# Side-chain changes in a minibinder against a barstar domain protein

Target sequence: MVAGRRYARGVKRTYMVDGIIMTEYTINLSAVRTAPGFLQLMSKELSFPGYFGGTFDAFEECFRDLAWLSDEHIVIHIRGLDSVAARNPMLAASIKESILFCADYWRSTKQIERDVQIELATETQ

Starting binder sequence: GRPMTEEEKRALLEGYFERFKAEIRRMKAAGATKEELYRYAFAAMLKVYYSYPDLTEDEVGAVLLRLMEVVEE

A model of the two together, with the target as the first chain:
Amino acid sequence: MVAGRRYARGVKRTYMVDGIIMTEYTINLSAVRTAPGFLQLMSKELSFPGYFGGTFDAFEECFRDLAWLSDEHIVIHIRGLDSVAARNPMLAASIKESILFCADYWRSTKQIERDVQIELATETQ
Amino acid sequence: GRPMTEEEKRALLEGYFERFKAEIRRMKAAGATKEELYRYAFAAMLKVYYSYPDLTEDEVGAVLLRLMEVVEE
């Protein structure tokens, strides 16, 4: 019996665009209050392997790998960072730095055969 | 774990410096305010400090000062 608890905010969808199968993850950070909470959420939403050490360095290694996700074309939408920033600006800045570092990696490494796009929702600064 | 040698610390910190410097320059080009740039530099180095127990406040602070110079360029 579920007693009013909200469901996990992650959503996974598979769809087709111009004959290409796309896998889309939507991850909502709005409830994140701590660095361990962020790392655990990302690990769960993207099925990080059991050796994941729970640090930002380990997160960045996993987030730049994603080989356990078998899909060729992956879009990862990350939302809710503005809610984190309202409560803890330094935590939000740390999270943003790691996400954008990984997003830049995927954007820059054009010789990798996988197509991973990481999109962080735009915030008013 | 085993403590890092001084050479390993130096390589680690130089790698982080280059990464964070590049991002500060991108943020500047995108119109980031000085307050945003300093916040980024502090948040970035705070993560490094807490990720590596072998690093001292002085070692992290030295890199932070170098990043602050990049902010002021």

The target was a barstar (barnase inhibitor) domain-containing protein from *Corynebacterium durum*. Its mostly helical site combined acidic residues (Asp57, Glu60, Glu97) with a nonpolar patch (Ala35, Phe56, Met90, Leu91, Ala93). The 73-residue binder met it mainly through helices 1 and 2. All structures and outcomes here were predicted computationally, and no binding was measured. Each mutant was compared with the baseline, the best design up to that point.

## Helix 2 along target Met90 and Ser94

E23D/L46Y altered binder Glu23 in helix 1 and Leu46 in helix 2, neither of which touched the target consistently. The pair gave a large predicted gain and became the baseline. The binder shifted, bringing Tyr46 and Phe42 against target Met90, while binder Arg19 left target Glu60, Glu97 and Phe101 for a salt bridge with Asp57. Covering the nonpolar methionine may have helped, although the two changes were not tested separately.

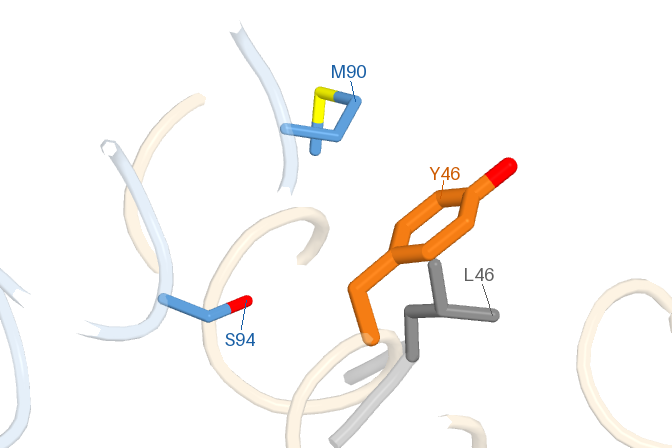
L46Y beside target Met90 and Ser94, with the old side chain gray, the new one orange and target residues blue. The close-ups each come from a single predicted structure, whose polar contacts are dashed; a bond that most other predictions lack is treated as absent in the text.

K47R replaced a helix 2 lysine that lay against target Phe56 and Ser94 and formed salt bridges with Glu60 and Glu97. The calculation strongly disfavored it, and the binder could no longer be placed reliably. Because arginine kept the positive charge, its broader guanidinium group probably did not fit the space.

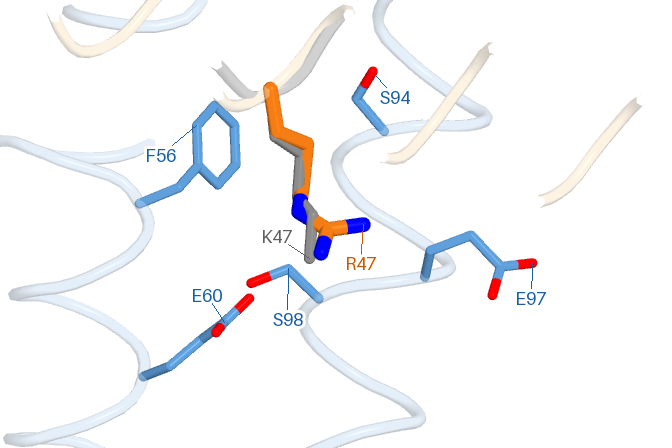
K47R among target Phe56, Glu60, Ser94 and Glu97.

Y50F removed the hydroxyl from binder Tyr50, a helix 2 residue that touched target Ala35, Phe56, Met90, Leu91 and Ser94 and hydrogen-bonded to the Leu91 backbone. The result was a predicted loss. Phenylalanine kept most of the packing but lost the hydrogen bond and the Phe56 contact, suggesting that the hydroxyl anchored the ring in the patch.

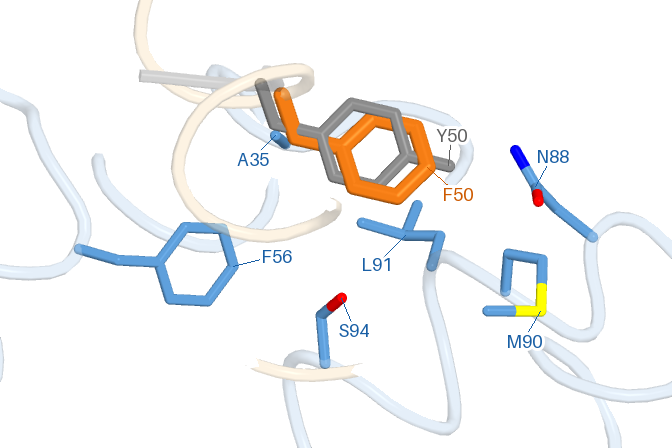
Y50F with target Ala35, Phe56, Met90, Leu91 and Ser94.

## Around target Glu60 and Glu97

K47H put histidine in place of the binder lysine that bridged the two target glutamates. This was expected to hurt badly. No dependable model of the complex emerged, plausibly because histidine is shorter and mostly uncharged at neutral pH, making it a poor partner for two carboxylates.

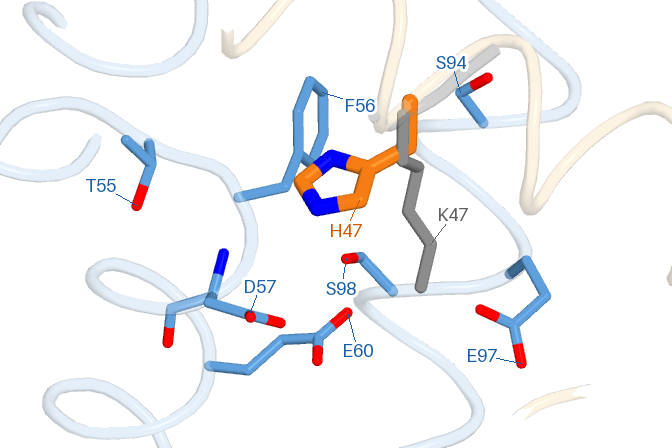
K47H laid onto the baseline pose, near target Phe56, Glu60 and Glu97.

Y40H changed a helix 2 tyrosine that rested on target Glu97. The mutant was disfavored by the calculation. His40 still touched Glu97, but binder Ala43 no longer did, and binder Tyr16 stopped packing against target Asp57. Binder Arg19 also returned from Asp57 to its starting partners. The cost may have come from this wider rearrangement, since the contact at position 40 did not explain it.

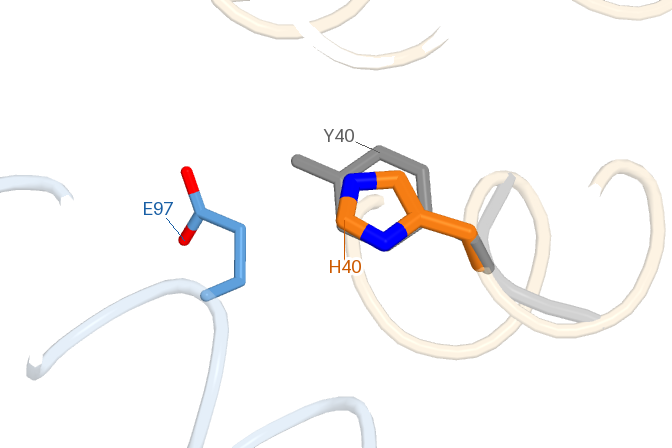
Y40H beside target Glu97, with the old binder laid onto the new pose.

A43I enlarged a helix 2 alanine that touched target Ala93 and Glu97 and made a backbone hydrogen bond to Ser94. A predicted gain followed, and Ile43 joined the baseline. Isoleucine lay against Glu97 alone, while binder Tyr40 lost that contact and Phe42 left target Met90. The contacts thus offered no clear explanation, though the branched side chain may have covered the nonpolar stem of Glu97 more fully.

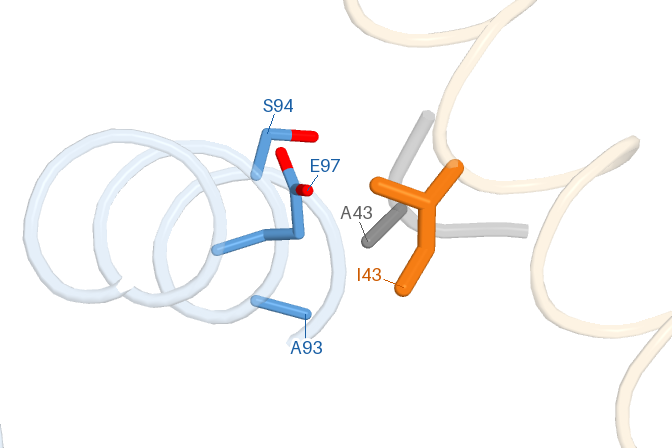
A43I with target Ala93, Ser94 and Glu97.

## Binder positions 43 and 46

I43A/Y46A trimmed two binder side chains, Ile43 on target Glu97 and Tyr46 on target Met90. Together they produced a large predicted loss. Both alanines still reached those partners, but binder Lys47 lost a hydrogen bond to target Ser98, and binder Tyr50 lost its Leu91 hydrogen bond and Ser94 contact. Bulk at these positions may have steadied the neighboring side chains. The loss exceeded the earlier gain from A43I, suggesting that Y46A contributed too.

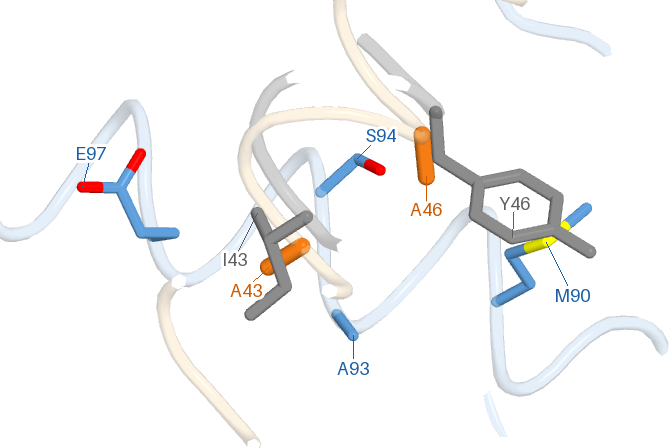
I43A/Y46A facing target Met90, Ala93, Ser94 and Glu97.

Y46I exchanged the binder ring on target Met90 for a branched aliphatic side chain. The prediction was essentially unchanged, and the baseline kept Tyr46. Ile46 only grazed target Met90 and Ser94, but binder Phe42 came back onto Met90 and may have compensated. An aromatic ring was apparently not required at position 46.

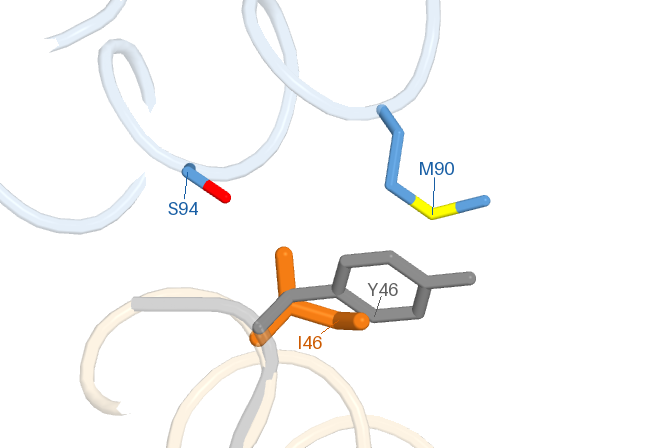
Y46I next to target Met90 and Ser94.

I43S/Y46L placed serine at the binder position contacting target Glu97 and leucine at the one contacting Met90. This combination was strongly disfavored by the calculation. Leu46 and Phe42 both met Met90, but Ser43 scarcely reached Glu97, and binder Lys47 lost its packing with target Ser94 and its hydrogen bond to Ser98. Since position 46 had tolerated isoleucine, the small, polar serine was the likelier cause, although neither change was isolated.

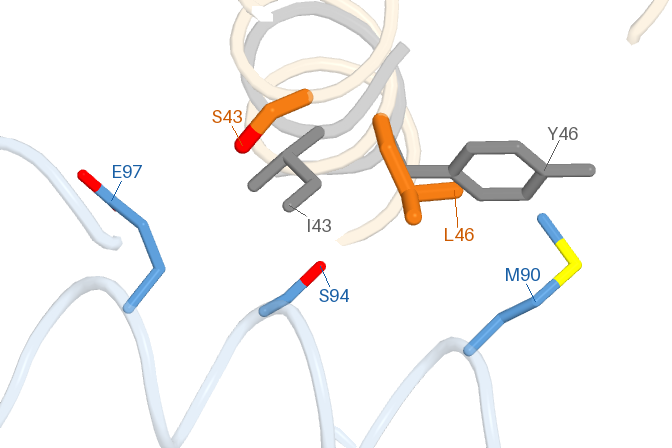
I43S/Y46L with target Met90, Ser94 and Glu97.

## The acidic residues and target Thr55

I43V/K47E shortened the binder isoleucine on target Glu97 and reversed the charge of the lysine paired with Glu60 and Glu97. The predicted loss was large, and the binder's position became uncertain. Repulsion between Glu47 and the two target glutamates was the probable reason. The effect of valine could not be separated from it.

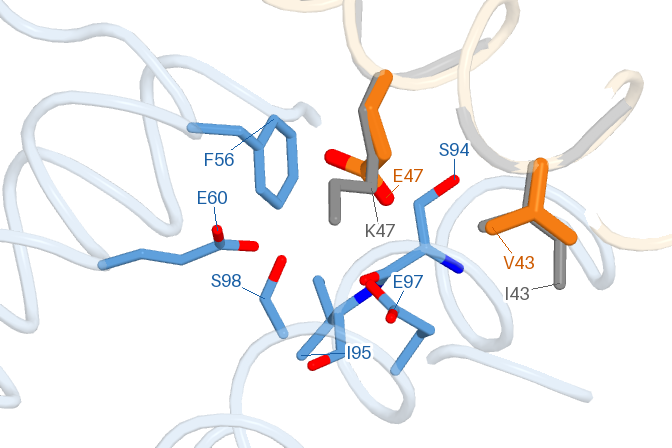
I43V/K47E laid onto the baseline pose, near target Phe56, Glu60, Ser94 and Glu97.

R19Y/S51F introduced a ring into each of the two binder helices. In helix 1, Arg19 had formed a salt bridge with target Asp57; in helix 2, Ser51 had touched target Thr55 and hydrogen-bonded to the Phe56 backbone. The pair was expected to hurt severely and yielded no trustworthy arrangement of the two proteins. Loss of either polar interaction, or crowding by Phe51, could have been responsible.

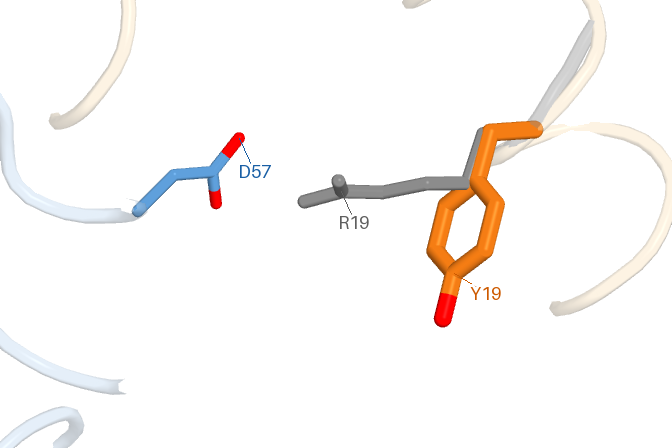
R19Y laid onto the baseline pose, beside target Asp57.

Y52F took the hydroxyl from a binder loop tyrosine that leaned on target Thr55. The calculation was about neutral, so Tyr52 stayed. Phenylalanine made the same contact, which suggested that the hydroxyl added little here, unlike that of Tyr50.

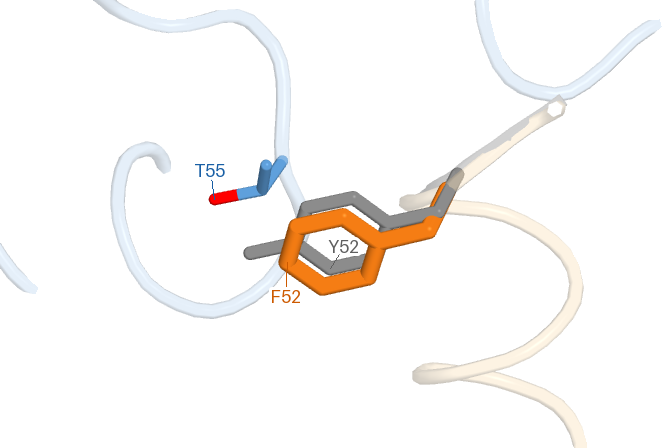
Y52F beside target Thr55.

## The helix 2 face from position 42 to 51

F42L changed a helix 2 phenylalanine that had no persistent target contact in the current baseline. The change was favored by the calculation and carried forward. Leu42 settled against target Met90, which phenylalanine had reached in only some designs. The smaller aliphatic side chain may have fitted more easily beside the methionine and binder Tyr46.

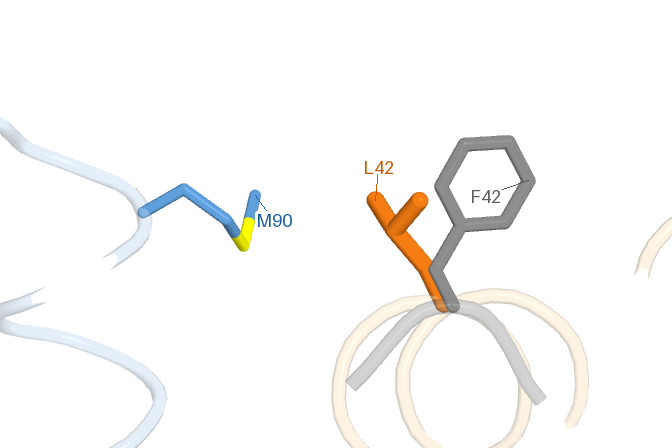
F42L beside target Met90.

K47T substituted threonine for the binder lysine, which at this stage touched target Phe56 and Ser94, paired with Glu60 and Glu97, and hydrogen-bonded to Ser98. A large predicted loss resulted, with no reliable placement of the binder. Short and neutral, threonine presumably could neither reach the glutamates nor offset their charge.

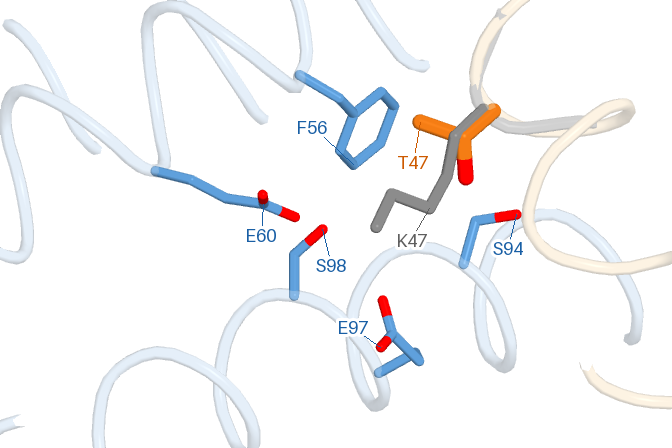
K47T laid onto the baseline pose, among target Phe56, Glu60, Ser94, Glu97 and Ser98.

S51Y replaced the binder serine that sat against target Thr55 and bonded to the Phe56 backbone. The calculation disfavored it heavily and left the complex poorly defined. Tyrosine also carries a hydroxyl, but holds it much farther out, on a ring that probably had no room so near the target backbone. Similar crowding could have accounted for the R19Y/S51F result.

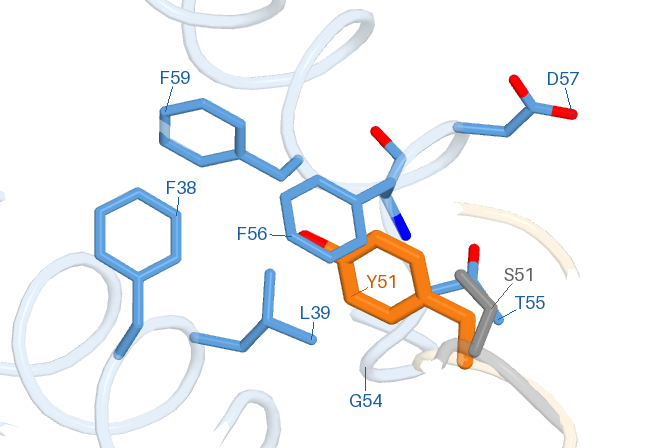
S51Y laid onto the baseline pose, near target Gly54, Thr55, Phe56 and Asp57.

I43W put tryptophan where binder Ile43 now contacted target Ala93 and Glu97. It was expected to hurt greatly, and no convincing docked structure was obtained. The indole was probably too large for the gap between the binder and target helices. Taken with the alanine and serine mutants, this pointed to a preference for a medium-sized nonpolar residue.

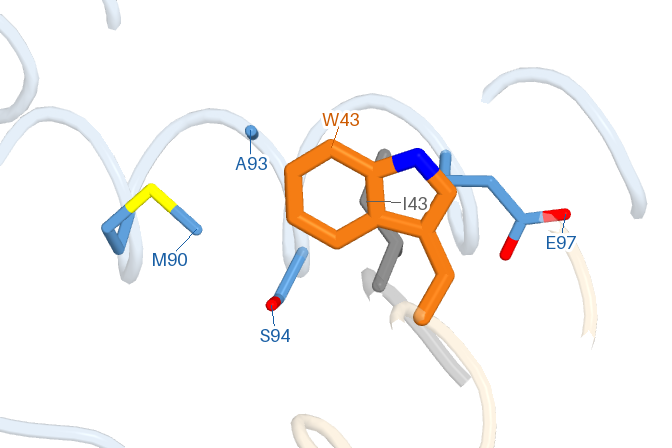
I43W with target Met90, Ala93, Ser94 and Glu97.

## The whole interface

The best design overall was E23D/F42L/A43I/L46Y, which showed a large predicted gain over the start and a confidently modelled interface.

Final binder sequence: GRPMTEEEKRALLEGYFERFKADIRRMKAAGATKEELYRYALIAMYKVYYSYPDLTEDEVGAVLLRLMEVVEE

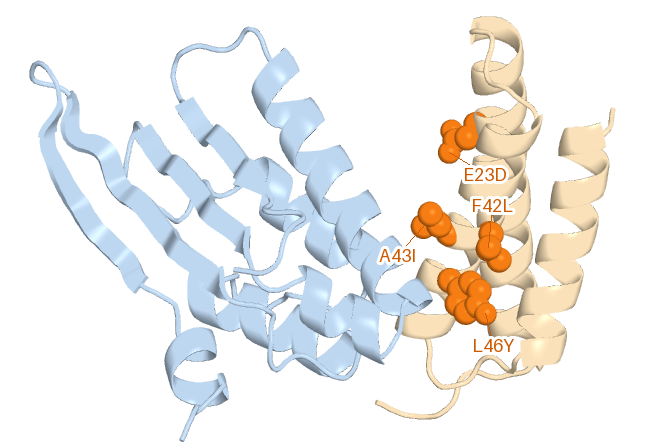
The final complex, with the target pale blue, the binder pale orange and the side chains that differ from the start as orange spheres.

The predictions favored a binder helix that served both the acidic and the nonpolar parts of the site. At its center was Lys47, whose long, slender, positive side chain paired with target Glu60 and Glu97. Tyrosine was preferred at position 50, where it combined packing in the nonpolar patch with a hydrogen bond to the target Leu91 backbone. Position 51 suited a small hydrogen-bonding serine against the target Phe56 backbone.

Around these, the calculation favored isoleucine at 43 over target Ala93 and Glu97, and leucine at 42 on Met90, with a sizable side chain such as tyrosine or isoleucine at 46. Tyrosine was preferred to histidine at 40, while tyrosine and phenylalanine served about equally at 52. Binder Tyr16 and Arg19 engaged target Asp57, though neither was changed alone. The predictions argued against replacing Lys47, even with arginine, removing the Tyr50 hydroxyl, placing large rings at 43 or 51, and shrinking 43 and 46 together.